# A minibinder against the phage protein Gp77

The starting design is a 66-residue minibinder that meets its target, the phage protein Gp77, with an N-terminal loop and two helices.

Target sequence: MSDRQFQESKRIALQRQGWHCLRCGANIHDPSLWPGRSGHHRQLRRRADPAVRDLPCNIVELCGSGTTGCHGWAHAHPAEAERFGYIIPSWRDPLSVPIRDWNGDWWWLLSDGTAQRLTQIEIIEWQSDWKEQS

Starting design: RRSPLDGNSPPPNSLAAIVARIFRRFLSKVDPFLSRAERSALIAAYEPFAAEAKEIDERIARLERR

Co-folded model of the target and the binder:
């Protein structure tokens, strides 16, 4: 029952990203081809607020699984993943943390599954805020 | 350069885009001072306004097509 929202958000994420891994840009159209694809919770599933956990703003599609591909990268390299918006700490919200795609472009992910490109000023502000926090 | 994500973006001057940017600015300023429960309540209060903005954009688009 709760899986319906998660599966819908995965479908939305695939369409939003043109069936490419958001991080590396690999074609993930065919999940049977190694390393496959999976839905990644930006704010991790165990720690995420239930109100946003399975919304499209928290879900991105990446190649691999929890131990392989870019999905595995996010878990293996949490500081880098956090810098580029793939890991969100519990005191932040997916609506207010931008994410960098395979082209180096930055996006806000909206709750309806759309995306909004950051302005240049917003990118500078995020990079400054991230440095101050860390 | 075009991105698949551009095709799934509201136009920058749409009401949906404006409402989302305003709420995000507000959330970013208050976020460090909110408990998790307060943040969830704020987001839940925002979602109906986001949905209404999107509906209004769709009505405008229909009128412009004629």

In the binder's loop, Pro4 and Leu5 lie against a target patch containing Trp102 and Trp107, while Asn8 and Ser9 hydrogen-bond to the target backbone. The first helix crosses target Leu110, Trp108 and Ser96, and its arginines pair with target Glu122 and Glu125. The second helix reaches target Trp91, Asp93 and Asp112.

All structures and effects here are computed, with each verdict resting on a predicted interface rather than on an experiment. Each mutant is made from, and compared with, the incumbent, the best binder design so far.

## p.Leu27Gly

The first-helix mutation p.Leu27Gly makes predicted affinity fall steeply. Binder Leu27 rests against target Asp93 and Ser96, whereas the mutant cannot be placed reliably on the target. Glycine removes that packing surface and favors helices poorly, and either effect could contribute.

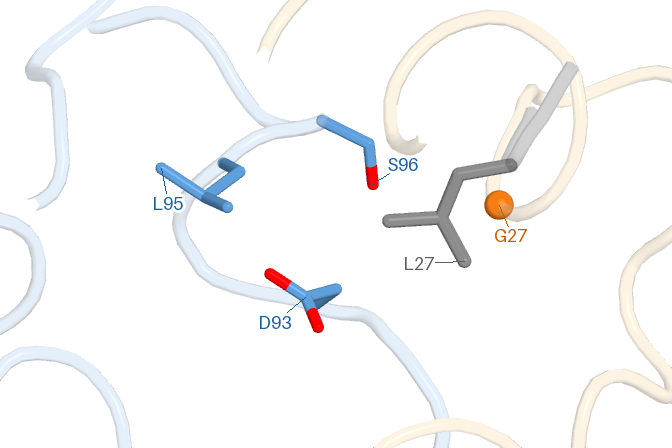
The p.Leu27Gly site, with the old side chain gray, the new residue orange, and target Asp93, Leu95 and Ser96 blue. Only one of the repeated predictions is pictured each time, with dashes for its possible hydrogen bonds; a bond that most other predictions lack is treated as absent in the text.

## p.Arg1Leu and p.Ser3Ile

With p.Arg1Leu and p.Ser3Ile in its loop, the binder underperforms badly in silico. In the incumbent, Arg1 forms a salt bridge with target Asp105, and Ser3 touches target Trp107. Making both hydrophobic leaves no dependable model of the complex, and the cost cannot be assigned to either alone.

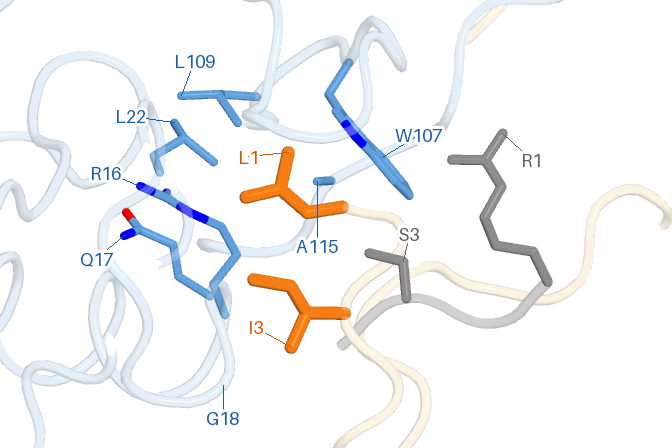
Mutations p.Arg1Leu and p.Ser3Ile, with target Arg16, Gln17, Leu22 and Trp107.

## p.Ile43Leu and p.Lys54Tyr

The second-helix mutant carrying p.Ile43Leu and p.Lys54Tyr is predicted to bind worse. Binder Ile43 lies against target Asp93, and binder Lys54 pairs with target Asp112. The mutant's placement is uncertain, but tyrosine cannot supply the positive charge, and leucine's different branching may also matter.

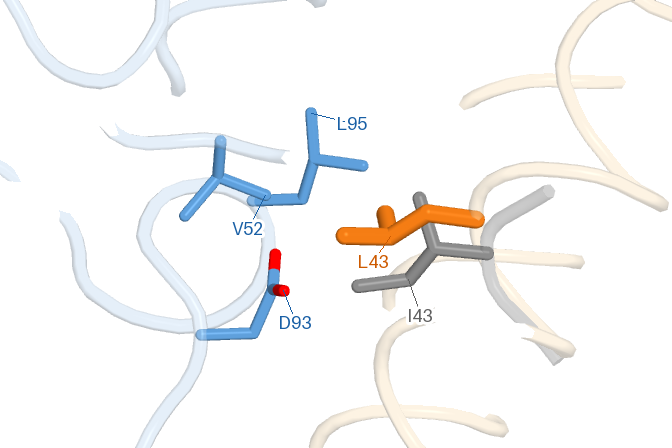
The p.Ile43Leu site beside target Val52, Asp93 and Leu95.

## p.Arg24Asn and p.Glu47Tyr

Combining p.Arg24Asn in the first helix with p.Glu47Tyr in the second sends computed binding sharply up. Binder Arg24 touches target Leu95, Ser96 and Trp108 and makes polar links to target Gln116 and Glu122; the shorter asparagine keeps only the Trp108 contact. Binder Tyr47 trades the glutamate's hydrogen bond to target Ser111 for packing against that serine and Leu95. Binder Arg25 also picks up a salt bridge with target Glu122.

Plausibly, the ring covers the leucine better while a neighboring arginine takes over the charge pairing, though neither mutation is tested alone. Both are carried forward in the new incumbent.

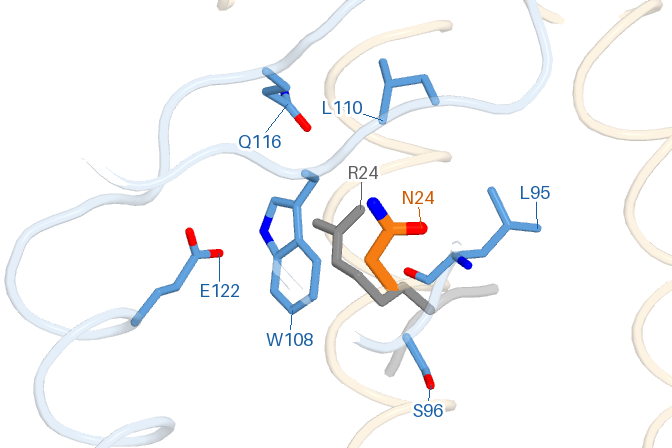
Mutation p.Arg24Asn among target Leu95, Ser96, Trp108, Gln116 and Glu122.

## p.Ser9Gln and p.Ala20Arg

Together, p.Ser9Gln and p.Ala20Arg are predicted to destabilize the complex severely. Ser9 in the binder's loop hydrogen-bonds to the backbone of target Ala115, and Ala20 in its first helix sits against target Leu110. No convincing arrangement emerges for the mutant, perhaps because one or both sites lack room for a long side chain.

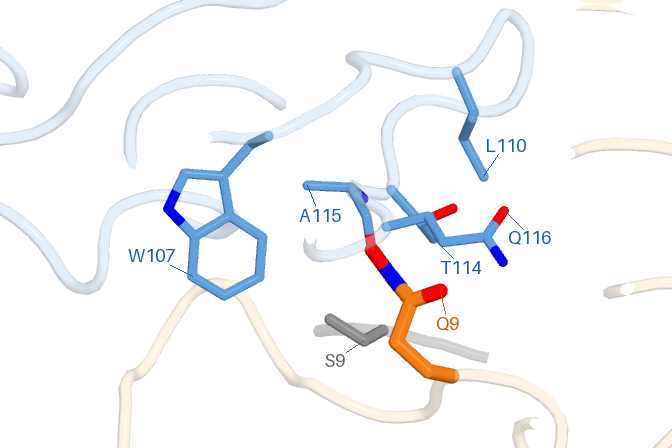
The p.Ser9Gln site with target Leu110, Thr114, Ala115 and Gln116.

## p.Asn8Asp and p.Arg25Lys

Predicted affinity falls a long way with p.Asn8Asp and p.Arg25Lys. Asn8 in the binder's loop hydrogen-bonds to the target backbone at Gln15 and Ala115 and leans on target Arg16; aspartate only grazes target Gln15 and Thr114. In the first helix, binder Lys25 still touches target Glu122 but lacks the arginine's salt bridges to it and to Glu125. Two seemingly conservative mutations thus remove polar links at separate sites.

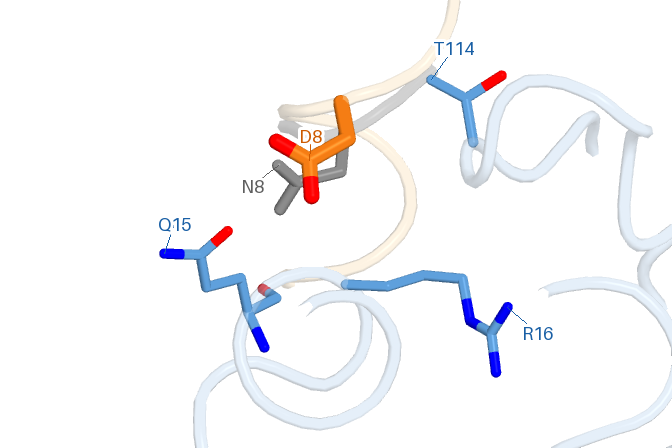
Mutation p.Asn8Asp near target Gln15, Arg16 and Thr114.

## p.Leu5Val

The loop mutant p.Leu5Val underperforms the incumbent by a wide margin in silico. Binder Leu5 reaches target Gln17, Leu22, Trp102 and Trp107, while valine reaches only Trp107. Binder Ser3 also leaves that tryptophan and hydrogen-bonds to target Asp101. Hydrophobicity alone seems insufficient, as the shorter side chain fails to span this largely nonpolar pocket.

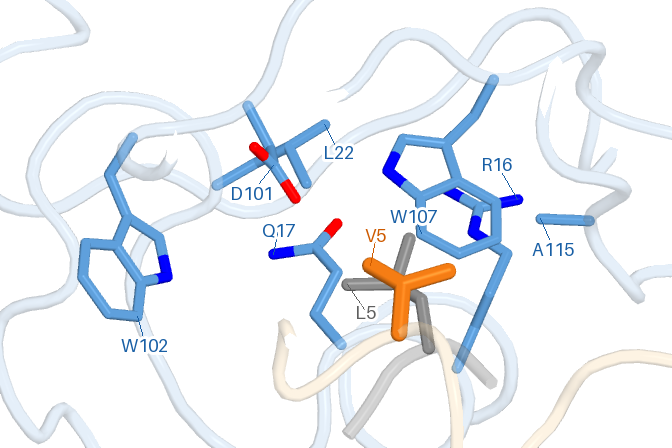
The p.Leu5Val site among target Gln17, Leu22, Trp102 and Trp107.

## p.Pro32Arg

The first-helix mutant p.Pro32Arg outperforms the incumbent in silico. Proline touches target Arg92, whereas arginine lies against target Trp91. Next door, binder Asp31 gives up a hydrogen bond to the backbone of target Asp93 and gains a salt bridge with target Arg92. Binder Arg21 and Asn24 add hydrogen bonds to target Gln116 and the Leu95 backbone, respectively.

Arginine suits an aromatic neighbor, and removing proline may also let the helix settle differently. The mutation joins the incumbent.

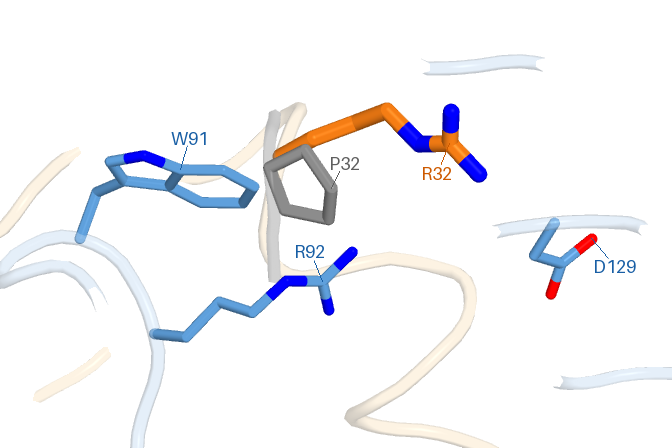
Mutation p.Pro32Arg with target Trp91, Arg92 and Asp129.

## p.Asn8Met

Computed binding is essentially unchanged by p.Asn8Met. Methionine at this loop position loses the hydrogen bond to the backbone of target Gln15, but packs against Gln15 and Arg16 and preserves the main-chain bond to target Ala115. Packing may compensate for the polar link, something the earlier aspartate scarcely offers. The incumbent keeps Asn8.

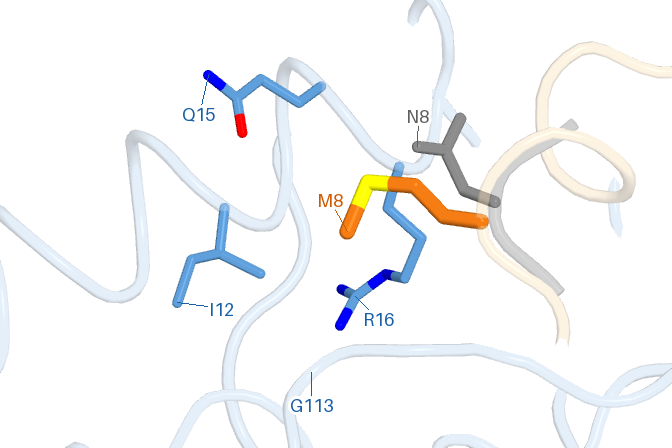
The p.Asn8Met site beside target Ile12, Gln15 and Arg16.

## p.Lys29His and p.Asp31Tyr

A mutant with p.Lys29His and p.Asp31Tyr in the first helix is predicted to bind far worse. Binder Lys29 pairs with target Glu125, while histidine finds no lasting partner. Binder Asp31 forms a salt bridge with target Arg92 and a hydrogen bond with target Ser96; tyrosine instead lies across target Trp91, Arg92 and Asp93. The added packing apparently cannot repay the polar interactions lost at the two sites.

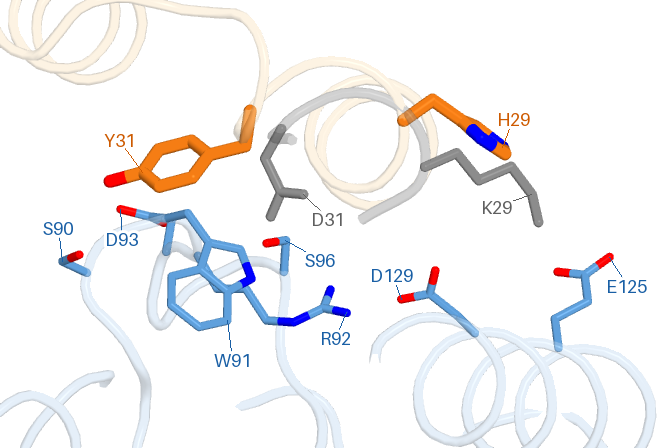
Mutations p.Lys29His and p.Asp31Tyr, with target Trp91, Arg92, Asp93, Ser96 and Glu125.

## p.Asp31Ala

With p.Asp31Ala alone, computed binding goes down. Alanine merely brushes target Trp91 and Arg92, without the aspartate's salt bridge or hydrogen bond, and binder Arg21 loses its hydrogen bond to target Gln116. Since alanine is well suited to a helix, the result points to a contribution from the carboxylate itself.

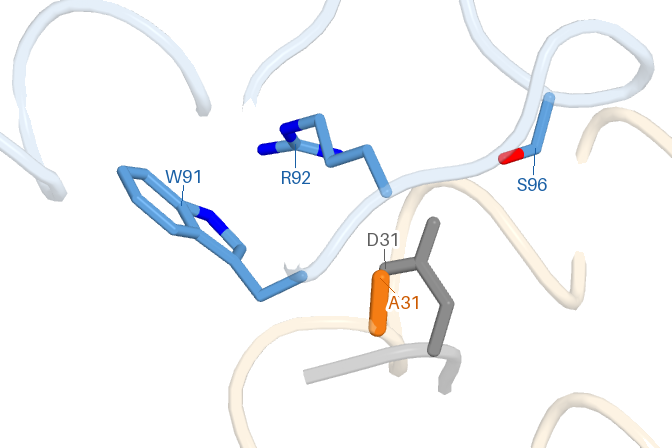
The p.Asp31Ala site with target Trp91, Arg92 and Ser96.

## p.Asp31Arg

The charge reversal p.Asp31Arg is predicted to destabilize the complex greatly. The mutant has no trustworthy binding geometry, so its contacts are unknown. A bulky cation facing target Arg92 could replace attraction with repulsion, which would explain a larger penalty than alanine incurs.

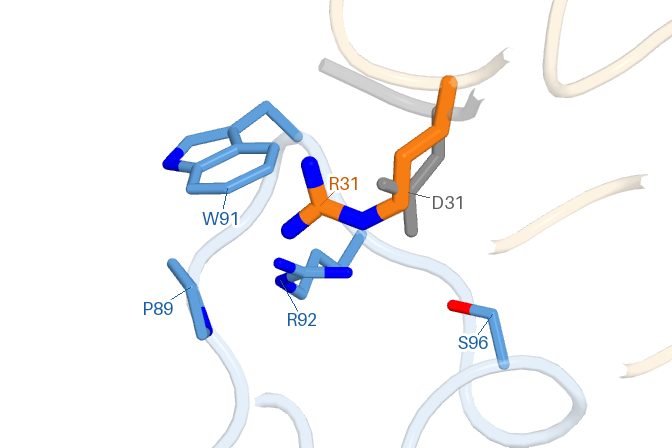
The p.Asp31Arg mutant laid onto the incumbent's pose, with target Pro89, Trp91, Arg92 and Ser96.

## p.Arg32Lys and p.Arg39Gly

Predicted affinity falls when p.Arg32Lys accompanies p.Arg39Gly. The two binder arginines, one on each helix, both lie against target Trp91, and Arg39 also hydrogen-bonds to its backbone. Neither replacement holds a persistent contact. Releasing this tryptophan is a likely cause, although glycine may also loosen the second helix.

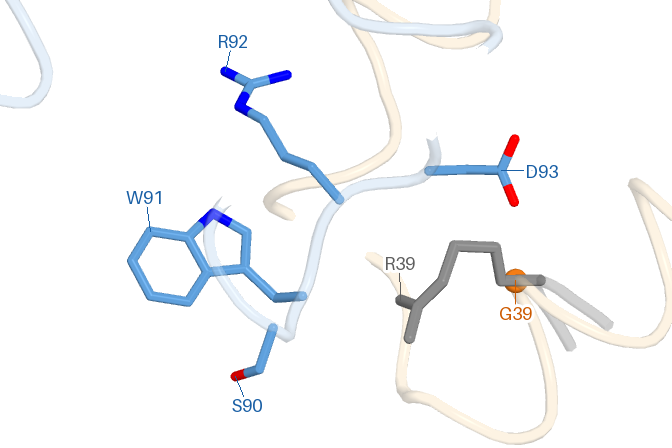
Mutation p.Arg39Gly beside target Ser90, Trp91, Arg92 and Asp93.

## p.Lys54Phe

In the second helix, p.Lys54Phe drives computed binding far down. Phenylalanine still touches target Asp112 but cannot reproduce lysine's salt bridge, and the hydrogen bond from binder Arg21 to target Gln116 also disappears. This single mutation suggests that position 54 contributes through charge, consistent with the earlier tyrosine-bearing mutant.

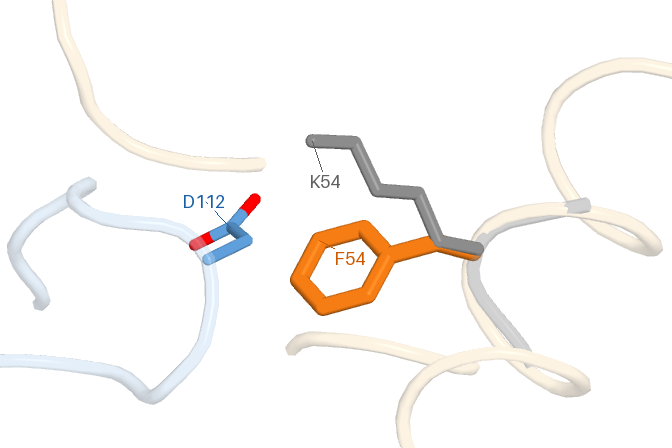
The p.Lys54Phe site opposite target Asp112.

## p.Arg21Ala and p.Tyr47Trp

The mutant combining p.Arg21Ala and p.Tyr47Trp underperforms heavily in silico. From the first helix, binder Arg21 hydrogen-bonds to target Gln116 and the Arg117 backbone and pairs with target Glu122; alanine retains only a faint touch on the glutamate. On the second helix, binder Trp47 keeps contact with target Ser111 but, despite its larger ring, misses Leu95. Either loss could account for the decline.

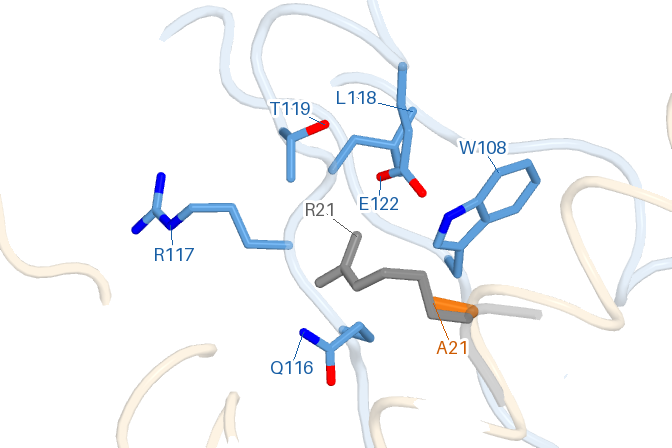
Mutation p.Arg21Ala with target Gln116, Arg117 and Glu122.

## p.Asn24Met and p.Lys54Asn

Introducing p.Asn24Met and p.Lys54Asn, one in each helix, brings a large fall in predicted affinity. Binder Met24 packs against target Leu95, Trp108 and Leu110 but forfeits asparagine's hydrogen bond to the Leu95 backbone. Binder Pro10 and Ala20 lose touch with target Leu110, possibly crowded away. Meanwhile, binder Asn54 no longer holds target Asp112, so methionine's own effect remains unresolved.

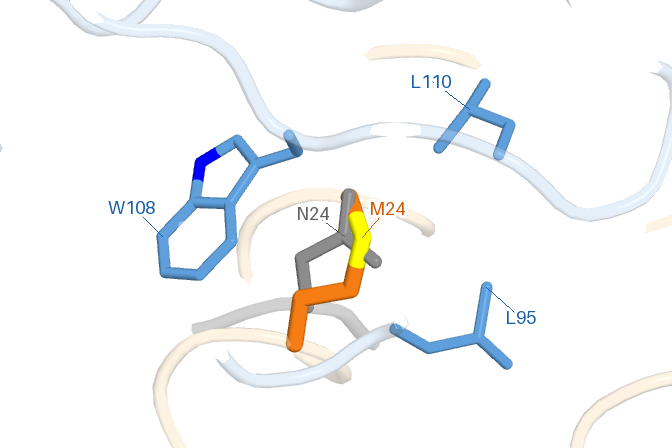
The p.Asn24Met site among target Leu95, Trp108 and Leu110.

## p.Leu27Tyr and p.Tyr47Trp

With p.Leu27Tyr and p.Tyr47Trp, the design is predicted to bind much worse. Where binder Leu27 touches only target Ser96, tyrosine adds packing against target Asp93 and Leu95 and a hydrogen bond to Asp93. However, binder Trp47 again misses target Leu95, and binder Arg21, Asn24 and Lys29 each lose a polar link. The larger rings may disturb their surroundings, although tryptophan, present in both unfavorable pairs, is never tested alone.

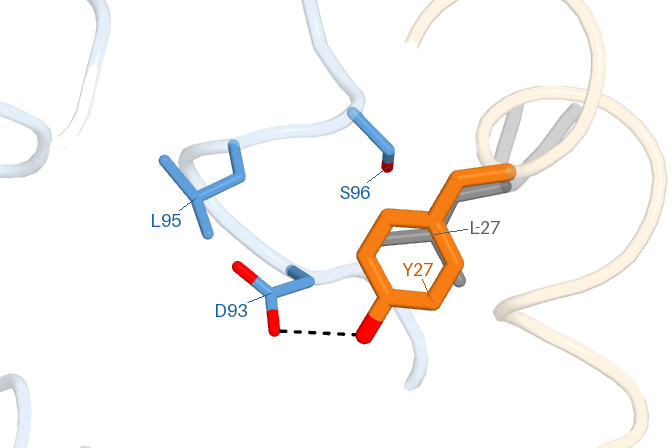
Mutation p.Leu27Tyr beside target Asp93, Leu95 and Ser96.

## The resulting design

The best design carries p.Arg24Asn, p.Pro32Arg and p.Glu47Tyr. It is predicted to bind far better than the start, and its interface is modelled with confidence.

Final design: RRSPLDGNSPPPNSLAAIVARIFNRFLSKVDRFLSRAERSALIAAYYPFAAEAKEIDERIARLERR

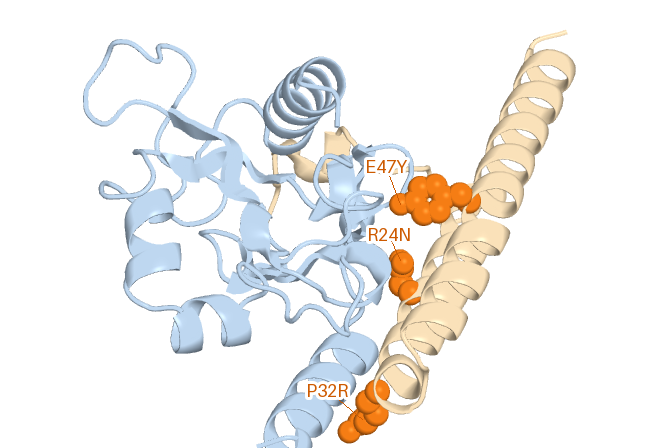
The whole final complex, with the target pale blue, the binder pale orange, and side chains that differ from the start as orange spheres.

## What Gp77 asks of a binder

The predictions favor well-fitted packing combined with matched charges. Single mutations give the clearest guidance: leucine at binder position 5 for the pocket around target Trp102 and Trp107, aspartate at 31 facing target Arg92, arginine rather than proline at 32 beside target Trp91, and lysine at 54 opposite target Asp112. Binder position 8 accepts asparagine or methionine, both of which preserve backbone pairing with target Ala115.

Paired mutations support, less specifically, binder Asn24 with Tyr47 around target Leu95, and small residues at binder positions 9 and 20. They also favor keeping binder Arg39 against target Trp91, and binder Arg21, Arg25 and Lys29 facing target Glu122 and Glu125.

The predictions disfavor shortening binder Leu5, placing glycine at 27, and removing or reversing paired charges. Extra bulk also deserves caution, since new contacts here often come with the loss of existing hydrogen bonds and salt bridges.